# Substitutions in a minibinder against YceI

The surface that this minibinder covered on YceI, a protein from Bacteroidota, was made mostly of beta strands. It offered small and hydrophobic side chains to pack against, along with the charged groups of an arginine, a glutamate and lysines. Nothing was measured in a lab: the structures were computed, and each effect was judged from a model's assessment of the predicted interface.

Target sequence: MTRHLSLSAALLLATAACAQERYATRTGHIAFQSETPLEKIEAHNHKATSVFDVTTMAFEMAVLMKGFEFEKALMQEHFNENYVESDKYPKATFKGKVTGITAEDLKQSGSKAVTVEGELTLHGVTKPVKATGTMGLEPGGAIRASGTFTVKPEDHAITIPGMVRDNIAKEIAVTVQVDLTKL

Starting binder, 71 residues: DEEGERRFAGLLEEMEERLRAGGVTDEKIIQTVLAGVEMAVSDSEGYTEEALELIYEKMKEFVEEYLRRRQ

Co-folded model of the target and the binder:
Amino acid sequence: MTRHLSLSAALLLATAACAQERYATRTGHIAFQSETPLEKIEAHNHKATSVFDVTTMAFEMAVLMKGFEFEKALMQEHFNENYVESDKYPKATFKGKVTGITAEDLKQSGSKAVTVEGELTLHGVTKPVKATGTMGLEPGGAIRASGTFTVKPEDHAITIPGMVRDNIAKEIAVTVQVDLTKL
Amino acid sequence: DEEGERRFAGLLEEMEERLRAGGVTDEKIIQTVLAGVEMAVSDSEGYTEEALELIYEKMKEFVEEYLRRRQ
Repeated sequence: MTRHLSLSAALLLATAACAQERYATRTGHIAFQSETPLEKIEAHNHKATSVFDVTTMAFEMAVLMKGFEFEKALMQEHFNENYVESDKYPKATFKGKVTGITAEDLKQSGSKAVTVEGELTLHGVTKPVKATGTMGLEPGGAIRASGTFTVKPEDHAITIPGMVRDNIAKEIAVTVQVDLTKL
Repeated sequence: DEEGERRFAGLLEEMEERLRAGGVTDEKIIQTVLAGVEMAVSDSEGYTEEALELIYEKMKEFVEEYLRRRQ
């Protein structure tokens, strides 16, 4: 009789372990901006993929570098071919955790200030990143999150040619906006 | 390169076909599951022949598990 109780407990634990609560999107918005006295450069990508796990607070993103759109086609070509080398390194990825909000907070509509800390892999180089922003449950059931952080191209082995170094900021401002749907 | 990216997109299209064949017909649900699929394979480096083979197996595992849990 006691052996059967142990088997039943193990089965219940297995079913509880399958109760994950995840939210996702394939249309996340990432923008970056470089501003110097010589030039303002802005690029946008509306096809970022993201998954958020409400149980663990894990937040992940992935984006294809070739999906970034620039106003100037020549700058877009240089970005992909010379700076990030998108044929060799087709995507950027982020894996981290959200703090400042709880699973309980996300049971009610509302927005809270959050911090997201994790690792960004860009141009084949992984570095820590700390972003600040907001996260909350929308009345329709989606989770909306936005955040900002900075990236130094130099930290990711991205070489800026001397001819344009004064045109491109040493720190790039990045903004992220996602509307996540329950998976 | 463009060929690797095209092959990756083709693998995602095959996963969508598998979801529909498994009874998933709501477009919003399909796109949300495909987001999960893409993230599950996000650790791969590039789209070499070897990477795409691993990507394909991971994509199939994700979709098969999702369909199994729907039941």

The binder's second helix made most of the contacts, lying across the target's Ala24 to Arg26, Thr49 to Val51, Glu60, Met61, Thr181 and Leu183. The loop after it reached the target's Lys91 and Lys95. A script chose the substitutions, and each candidate was built from and compared with the best design so far, called the reference.

1. E38I/M39L changed neighbours in the second helix. Glu38 had formed a salt bridge with target Arg26 and a hydrogen bond with target Thr49, while Met39 lay against the target's Thr49, Ser50, Val51, Glu60 and Met61. Predicted affinity fell. The candidate could not be placed reliably, and either the lost polar pairing or the branched shape of leucine may have been responsible.

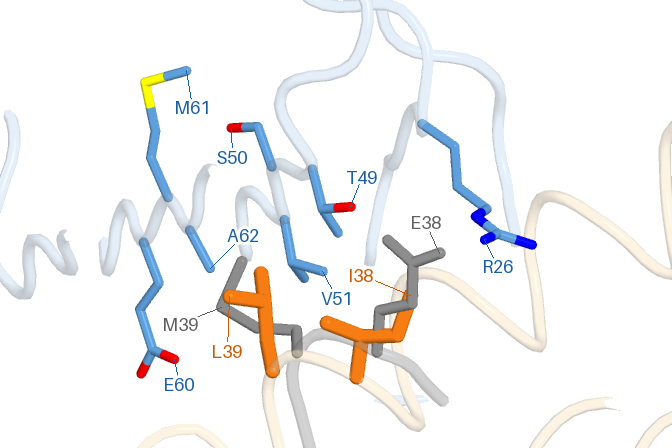
E38I/M39L near target Arg26, Thr49, Val51 and Glu60, with old side chains in gray, new ones in orange and target residues in blue. The close-ups each come from a single predicted structure, whose polar contacts are dashed; the text counts only contacts that most of the models share.

2. S42V replaced a loop serine that had a backbone hydrogen bond with target Lys91. Predicted affinity rose sharply, and this candidate became the reference. Val42 kept that bond, and binder Met39 lost its contact with target Ser50. These contacts did not explain the gain, though a beta-branched valine may have steadied the loop.

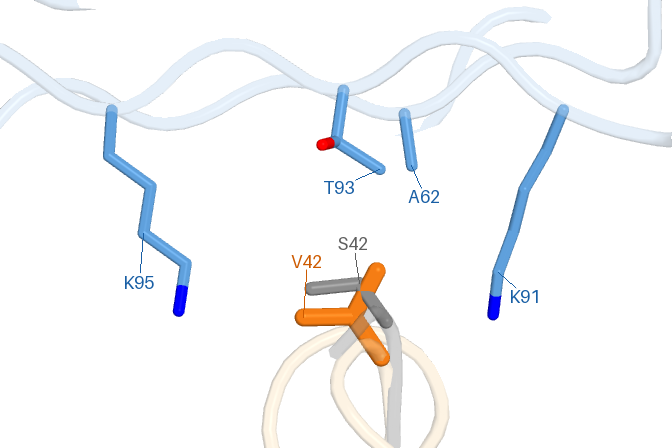
S42V beside target Ala62, Lys91, Thr93 and Lys95.

3. A35Q put glutamine in the middle of the second helix, where alanine had rested on the target's Ala24, Thr25 and Arg26. The substitution was predicted to be strongly deleterious. No dependable binding arrangement emerged, which suggested that the helix sat too close to the target here to admit a long polar side chain.

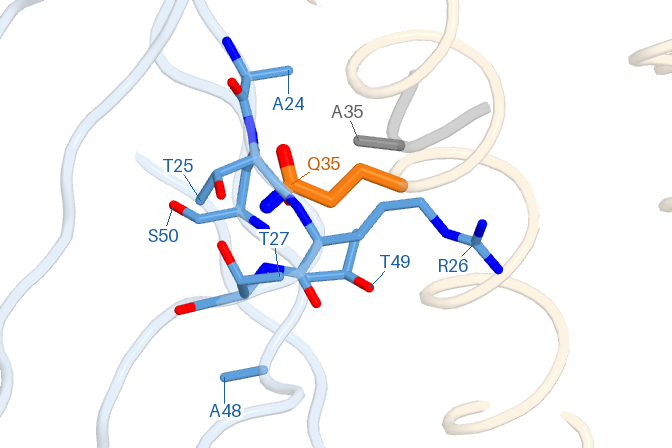
A35Q laid onto the reference pose, with target Ala24, Thr25, Arg26 and Thr49.

4. A35S added only a hydroxyl to the same alanine, facing target Ala24 to Arg26. It was expected to reduce affinity greatly, and the binder's placement became uncertain. Since serine is small, bulk was probably not the whole story: burying a hydroxyl without a hydrogen-bond partner is costly.

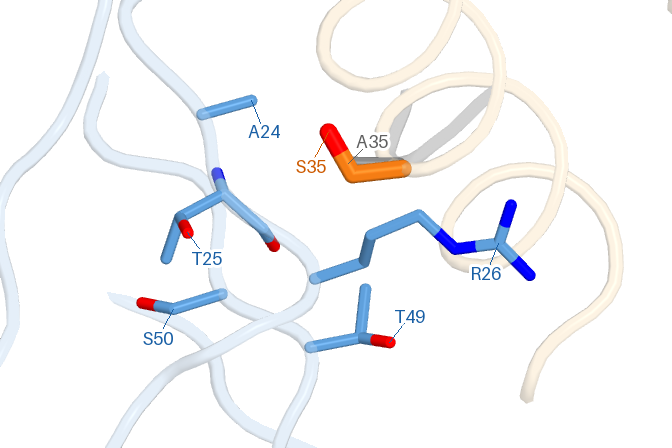
A35S with target Ala24, Thr25, Arg26, Thr49 and Ser50.

5. T32A trimmed a second-helix threonine that touched the target's Ala24, Thr181 and Leu183. Predicted affinity rose, and the substitution joined S42V in the reference. Ala32 still met target Ala24 and Thr181, though no longer Leu183. Alanine favors helices more than threonine does, and its smaller size may also have eased a tight fit.

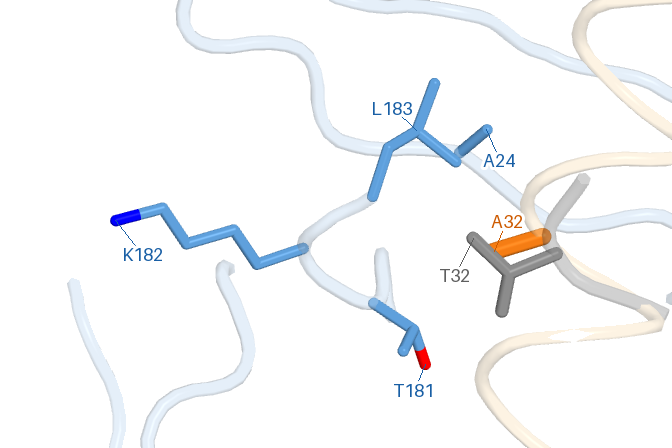
T32A facing target Ala24, Thr181, Lys182 and Leu183.

6. R69E reversed a charge in the third helix, where arginine had donated a hydrogen bond to the backbone of target Cys18. The change was predicted to be neutral and was not kept. Glu69 only grazed target Arg22. Elsewhere, binder Ala32 regained target Leu183 and binder Ala35 lost target Ala24. The arginine's hydrogen bond apparently contributed little.

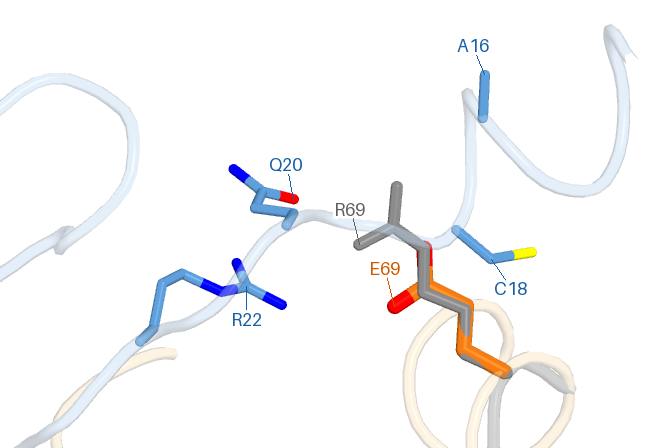
R69E near target Ala16, Cys18, Gln20 and Arg22.

7. K28A shortened a lysine, early in the second helix, that leaned on target Thr181. This was expected to reduce affinity. Ala28 scarcely reached the threonine, so the long hydrocarbon stem of lysine, or perhaps its charge, may have been useful at this edge of the interface.

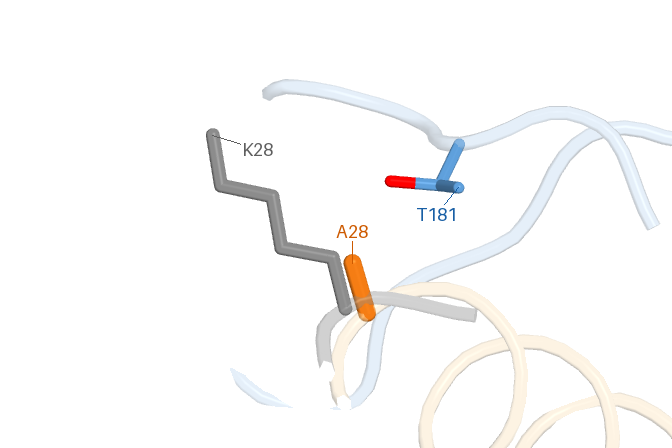
K28A next to target Thr181.

8. M39H/V42E made two hydrophobic positions polar. Met39 had been nestled among the target's Thr49, Val51, Glu60, Met61 and Ala62, and Val42 had touched target Lys91 as well as making the backbone hydrogen bond. Predicted affinity fell steeply. The model found no convincing complex. Histidine may have fitted the methionine's site poorly, but its effect could not be separated from that of the glutamate.

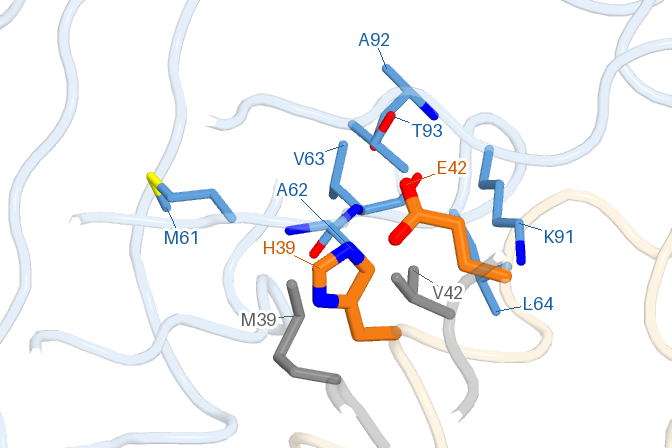
M39H/V42E overlaid on the reference pose, with target Met61, Ala62, Lys91 and Thr93.

9. I29V/S44I altered two peripheral residues. Ile29, in the second helix, had only brushed target Thr181 and Lys182, and the loop's Ser44 was in similarly faint contact with target Lys91. The pair was predicted to be beneficial, and both entered the reference. The new residues remained marginal, with Val29 also skimming target Leu183, while binder Ala32 now settled against that leucine. A subtle reseating of the helix may have helped, but neither substitution could be credited alone.

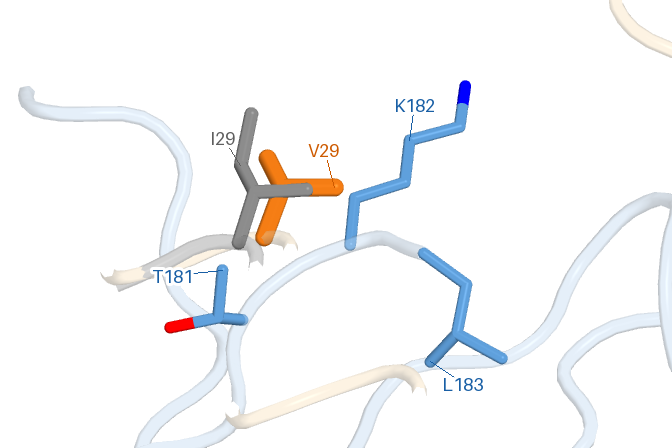
I29V beside target Thr181, Lys182 and Leu183.

10. A35T/M39F enlarged both the alanine over target Ala24 to Arg26 and the methionine over target Thr49, Val51 and Glu60 to Ala62. A large drop in predicted affinity followed, and there was no trustworthy pose to inspect. A branched threonine, a rigid phenyl ring or both could have held the helix off the strands.

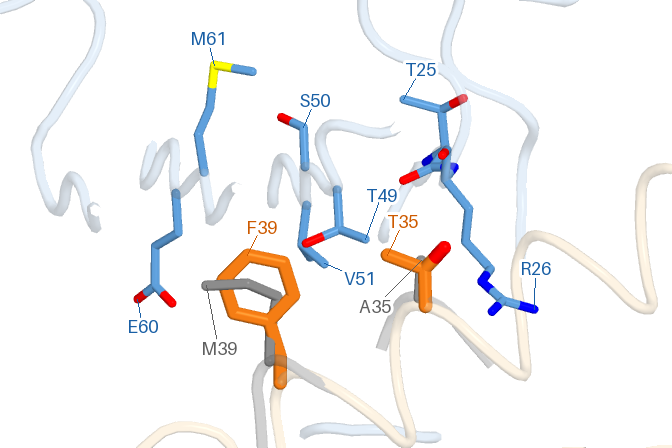
A35T/M39F with target Thr25, Arg26, Thr49, Val51 and Glu60.

11. A32I placed a larger hydrophobic side chain where alanine contacted the target's Ala24, Thr181 and Leu183. It was predicted to be highly deleterious. Ile32 touched the same residues, so the contacts alone gave no explanation. Isoleucine is beta-branched like the original threonine, however, and the advantage of alanine over both suggested limited room.

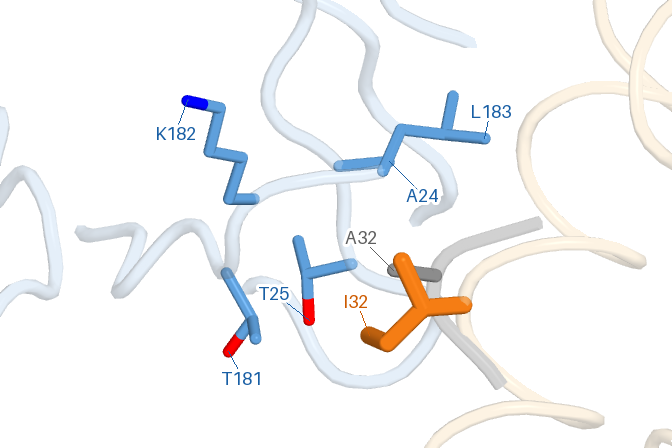
A32I among target Ala24, Thr25, Thr181 and Leu183.

12. L34Q exchanged a second-helix leucine, which lay along target Arg26, for glutamine. Predicted affinity fell markedly. Gln34 formed a hydrogen bond with the arginine, but the binder shifted. Its Gln31 lost a hydrogen bond to target Arg26, and its Ala35 came away from target Thr25 and Arg26, while its Lys28 moved against target Thr181. The new bond seemed a poor trade for nonpolar packing that had helped position the helix.

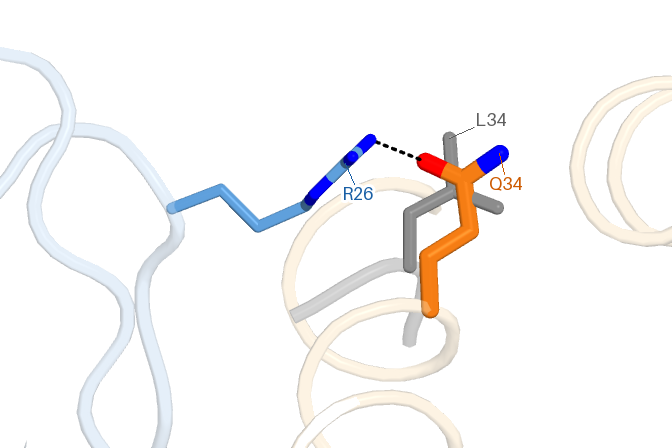
L34Q alongside target Arg26.

13. E38W replaced the glutamate that rested against target Arg26, paired with its charge and hydrogen-bonded to target Thr49. The substitution was expected to reduce affinity. Trp38 lay against the target's Thr49, Ala62 and Lys91, but this packing probably did not repay the loss of the salt bridge and hydrogen bond.

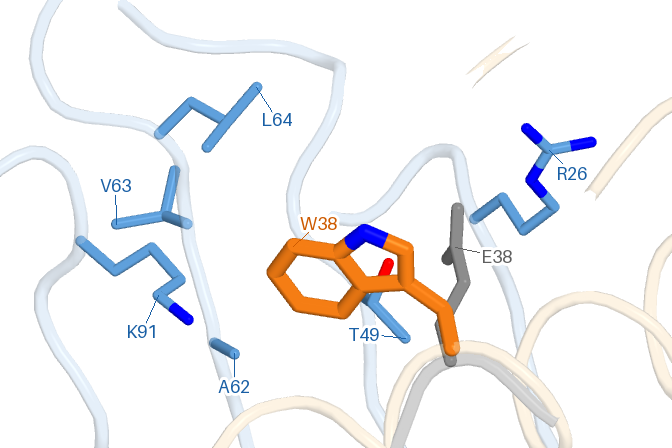
E38W with target Arg26, Thr49, Ala62 and Lys91.

14. A35L/R69E changed the alanine facing target Ala24 to Arg26 together with the third-helix arginine, which by then touched target Ala16. Predicted affinity plunged, and the binder had no well-defined position. R69E alone had been neutral in an earlier reference, so crowding by Leu35 was the likelier cause.

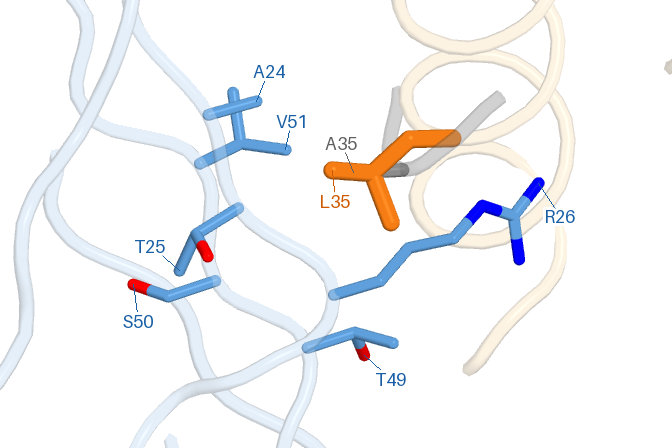
A35L near target Ala24, Thr25, Arg26 and Thr49.

15. K28F put an aromatic ring in place of a lysine that, in this reference, made only glancing contact with target Thr181. The change was predicted to be deleterious. Phe28 engaged the threonine just as lightly, leaving the result unexplained by contacts. Taken with K28A, it hinted that a flexible, charged residue suited this edge better than a nonpolar one.

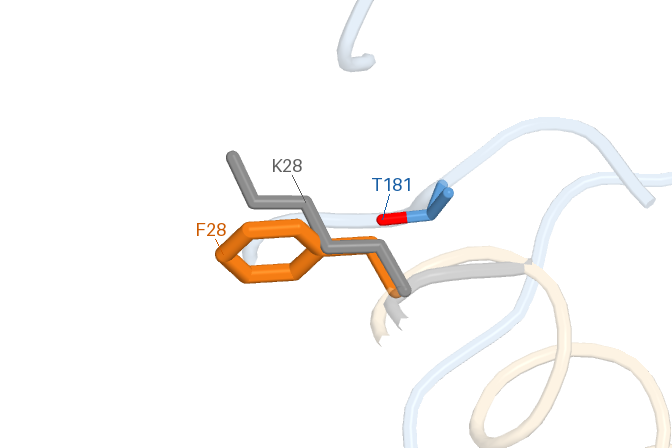
K28F beside target Thr181.

16. K28S/M39W shortened that lysine near target Thr181 and enlarged the methionine seated on target Thr49, Val51 and Glu60 to Ala62. Together they were expected to reduce affinity severely. No reliable complex was predicted. Tryptophan may have been too bulky for the site, although losing the lysine could also have contributed.

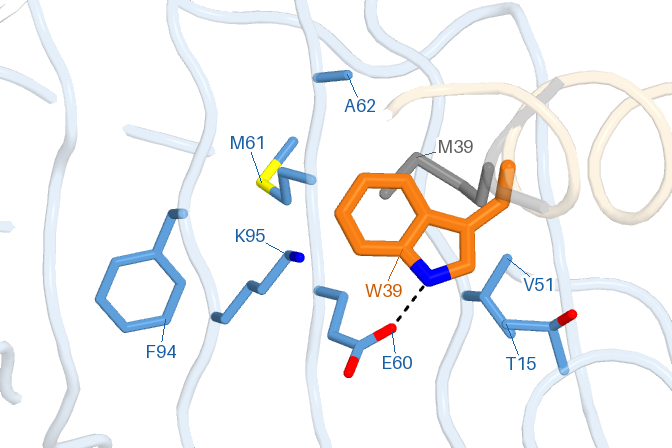
M39W among target Val51, Glu60, Met61, Ala62 and Lys95.

17. A32F introduced phenylalanine where alanine met the target's Ala24, Thr181 and Leu183. Predicted affinity fell far below that of the reference, and the model could not dock the binder with confidence. As with threonine and isoleucine, the simplest reading was that this position had little space to spare.

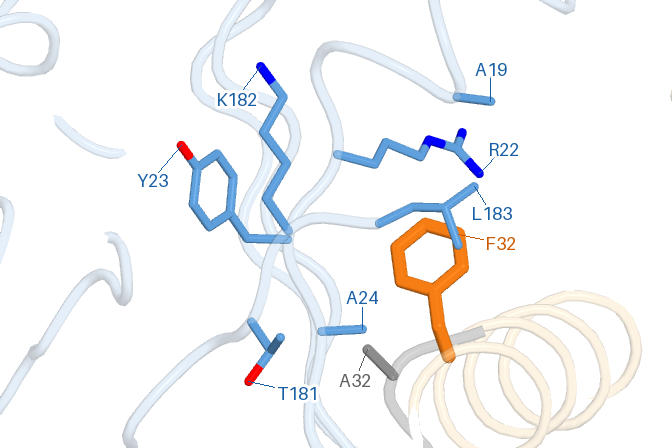
A32F with target Tyr23, Ala24, Thr181 and Leu183.

18. M39T changed only the methionine that spanned the target's Thr49, Val51, Glu60, Met61 and Ala62. It was predicted to be strongly deleterious. Thr39 reached just Val51 and Glu60 on the target, suggesting that a short, branched side chain could not cover a patch that the long, flexible methionine had filled.

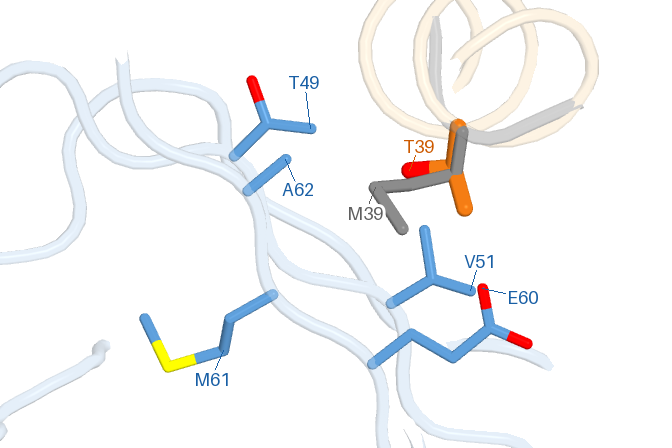
M39T facing target Thr49, Val51, Glu60, Met61 and Ala62.

The best design overall was candidate 9, which carried I29V/T32A/S42V/S44I relative to the start. Its predicted affinity was far higher than that of the starting binder, and its interface was modelled with confidence.

Final sequence: DEEGERRFAGLLEEMEERLRAGGVTDEKVIQAVLAGVEMAVVDIEGYTEEALELIYEKMKEFVEEYLRRRQ

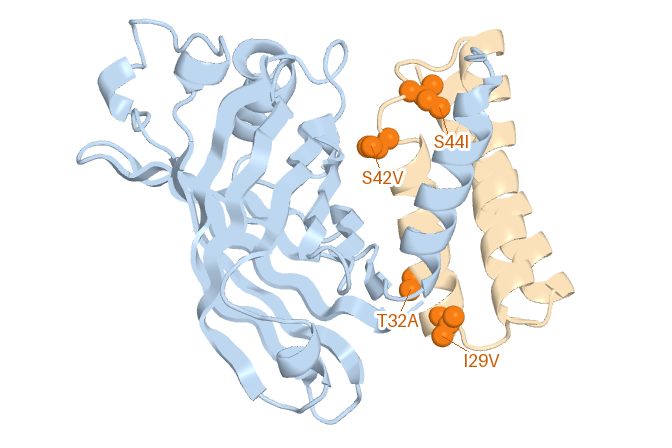
The whole final complex, with the target in pale blue, the binder in pale orange and the side chains that differ from the start as orange spheres.

Against this face of YceI, the predictions favored a helix lying close to the strands, with alanine at binder positions 32 and 35. Ala32 fitted against target Ala24, Thr181 and Leu183, and Ala35 against target Ala24 to Arg26, where even serine was costly. At position 39 they favored methionine, stretching from target Thr49 and Val51 to Glu60, Met61 and Ala62. Every candidate that replaced it did worse, although only threonine was tested alone.

Around target Arg26, the preferred arrangement combined nonpolar packing from binder Leu34, a hydrogen bond from binder Gln31 and a salt bridge from binder Glu38, which also bonded to target Thr49. In the binder's loop, valine was much preferred to serine at position 42, beside target Lys91, and Val29 and Ile44 were supported only as a pair. Binder Asp43 formed a salt bridge with target Lys95, and binder Phe62 and Tyr66 covered target Leu183, but these positions were never varied. The predictions argued against adding bulk at 32 or 35, shortening Met39, making Leu34 polar, or trading the charges of Lys28 and Glu38 for nonpolar side chains.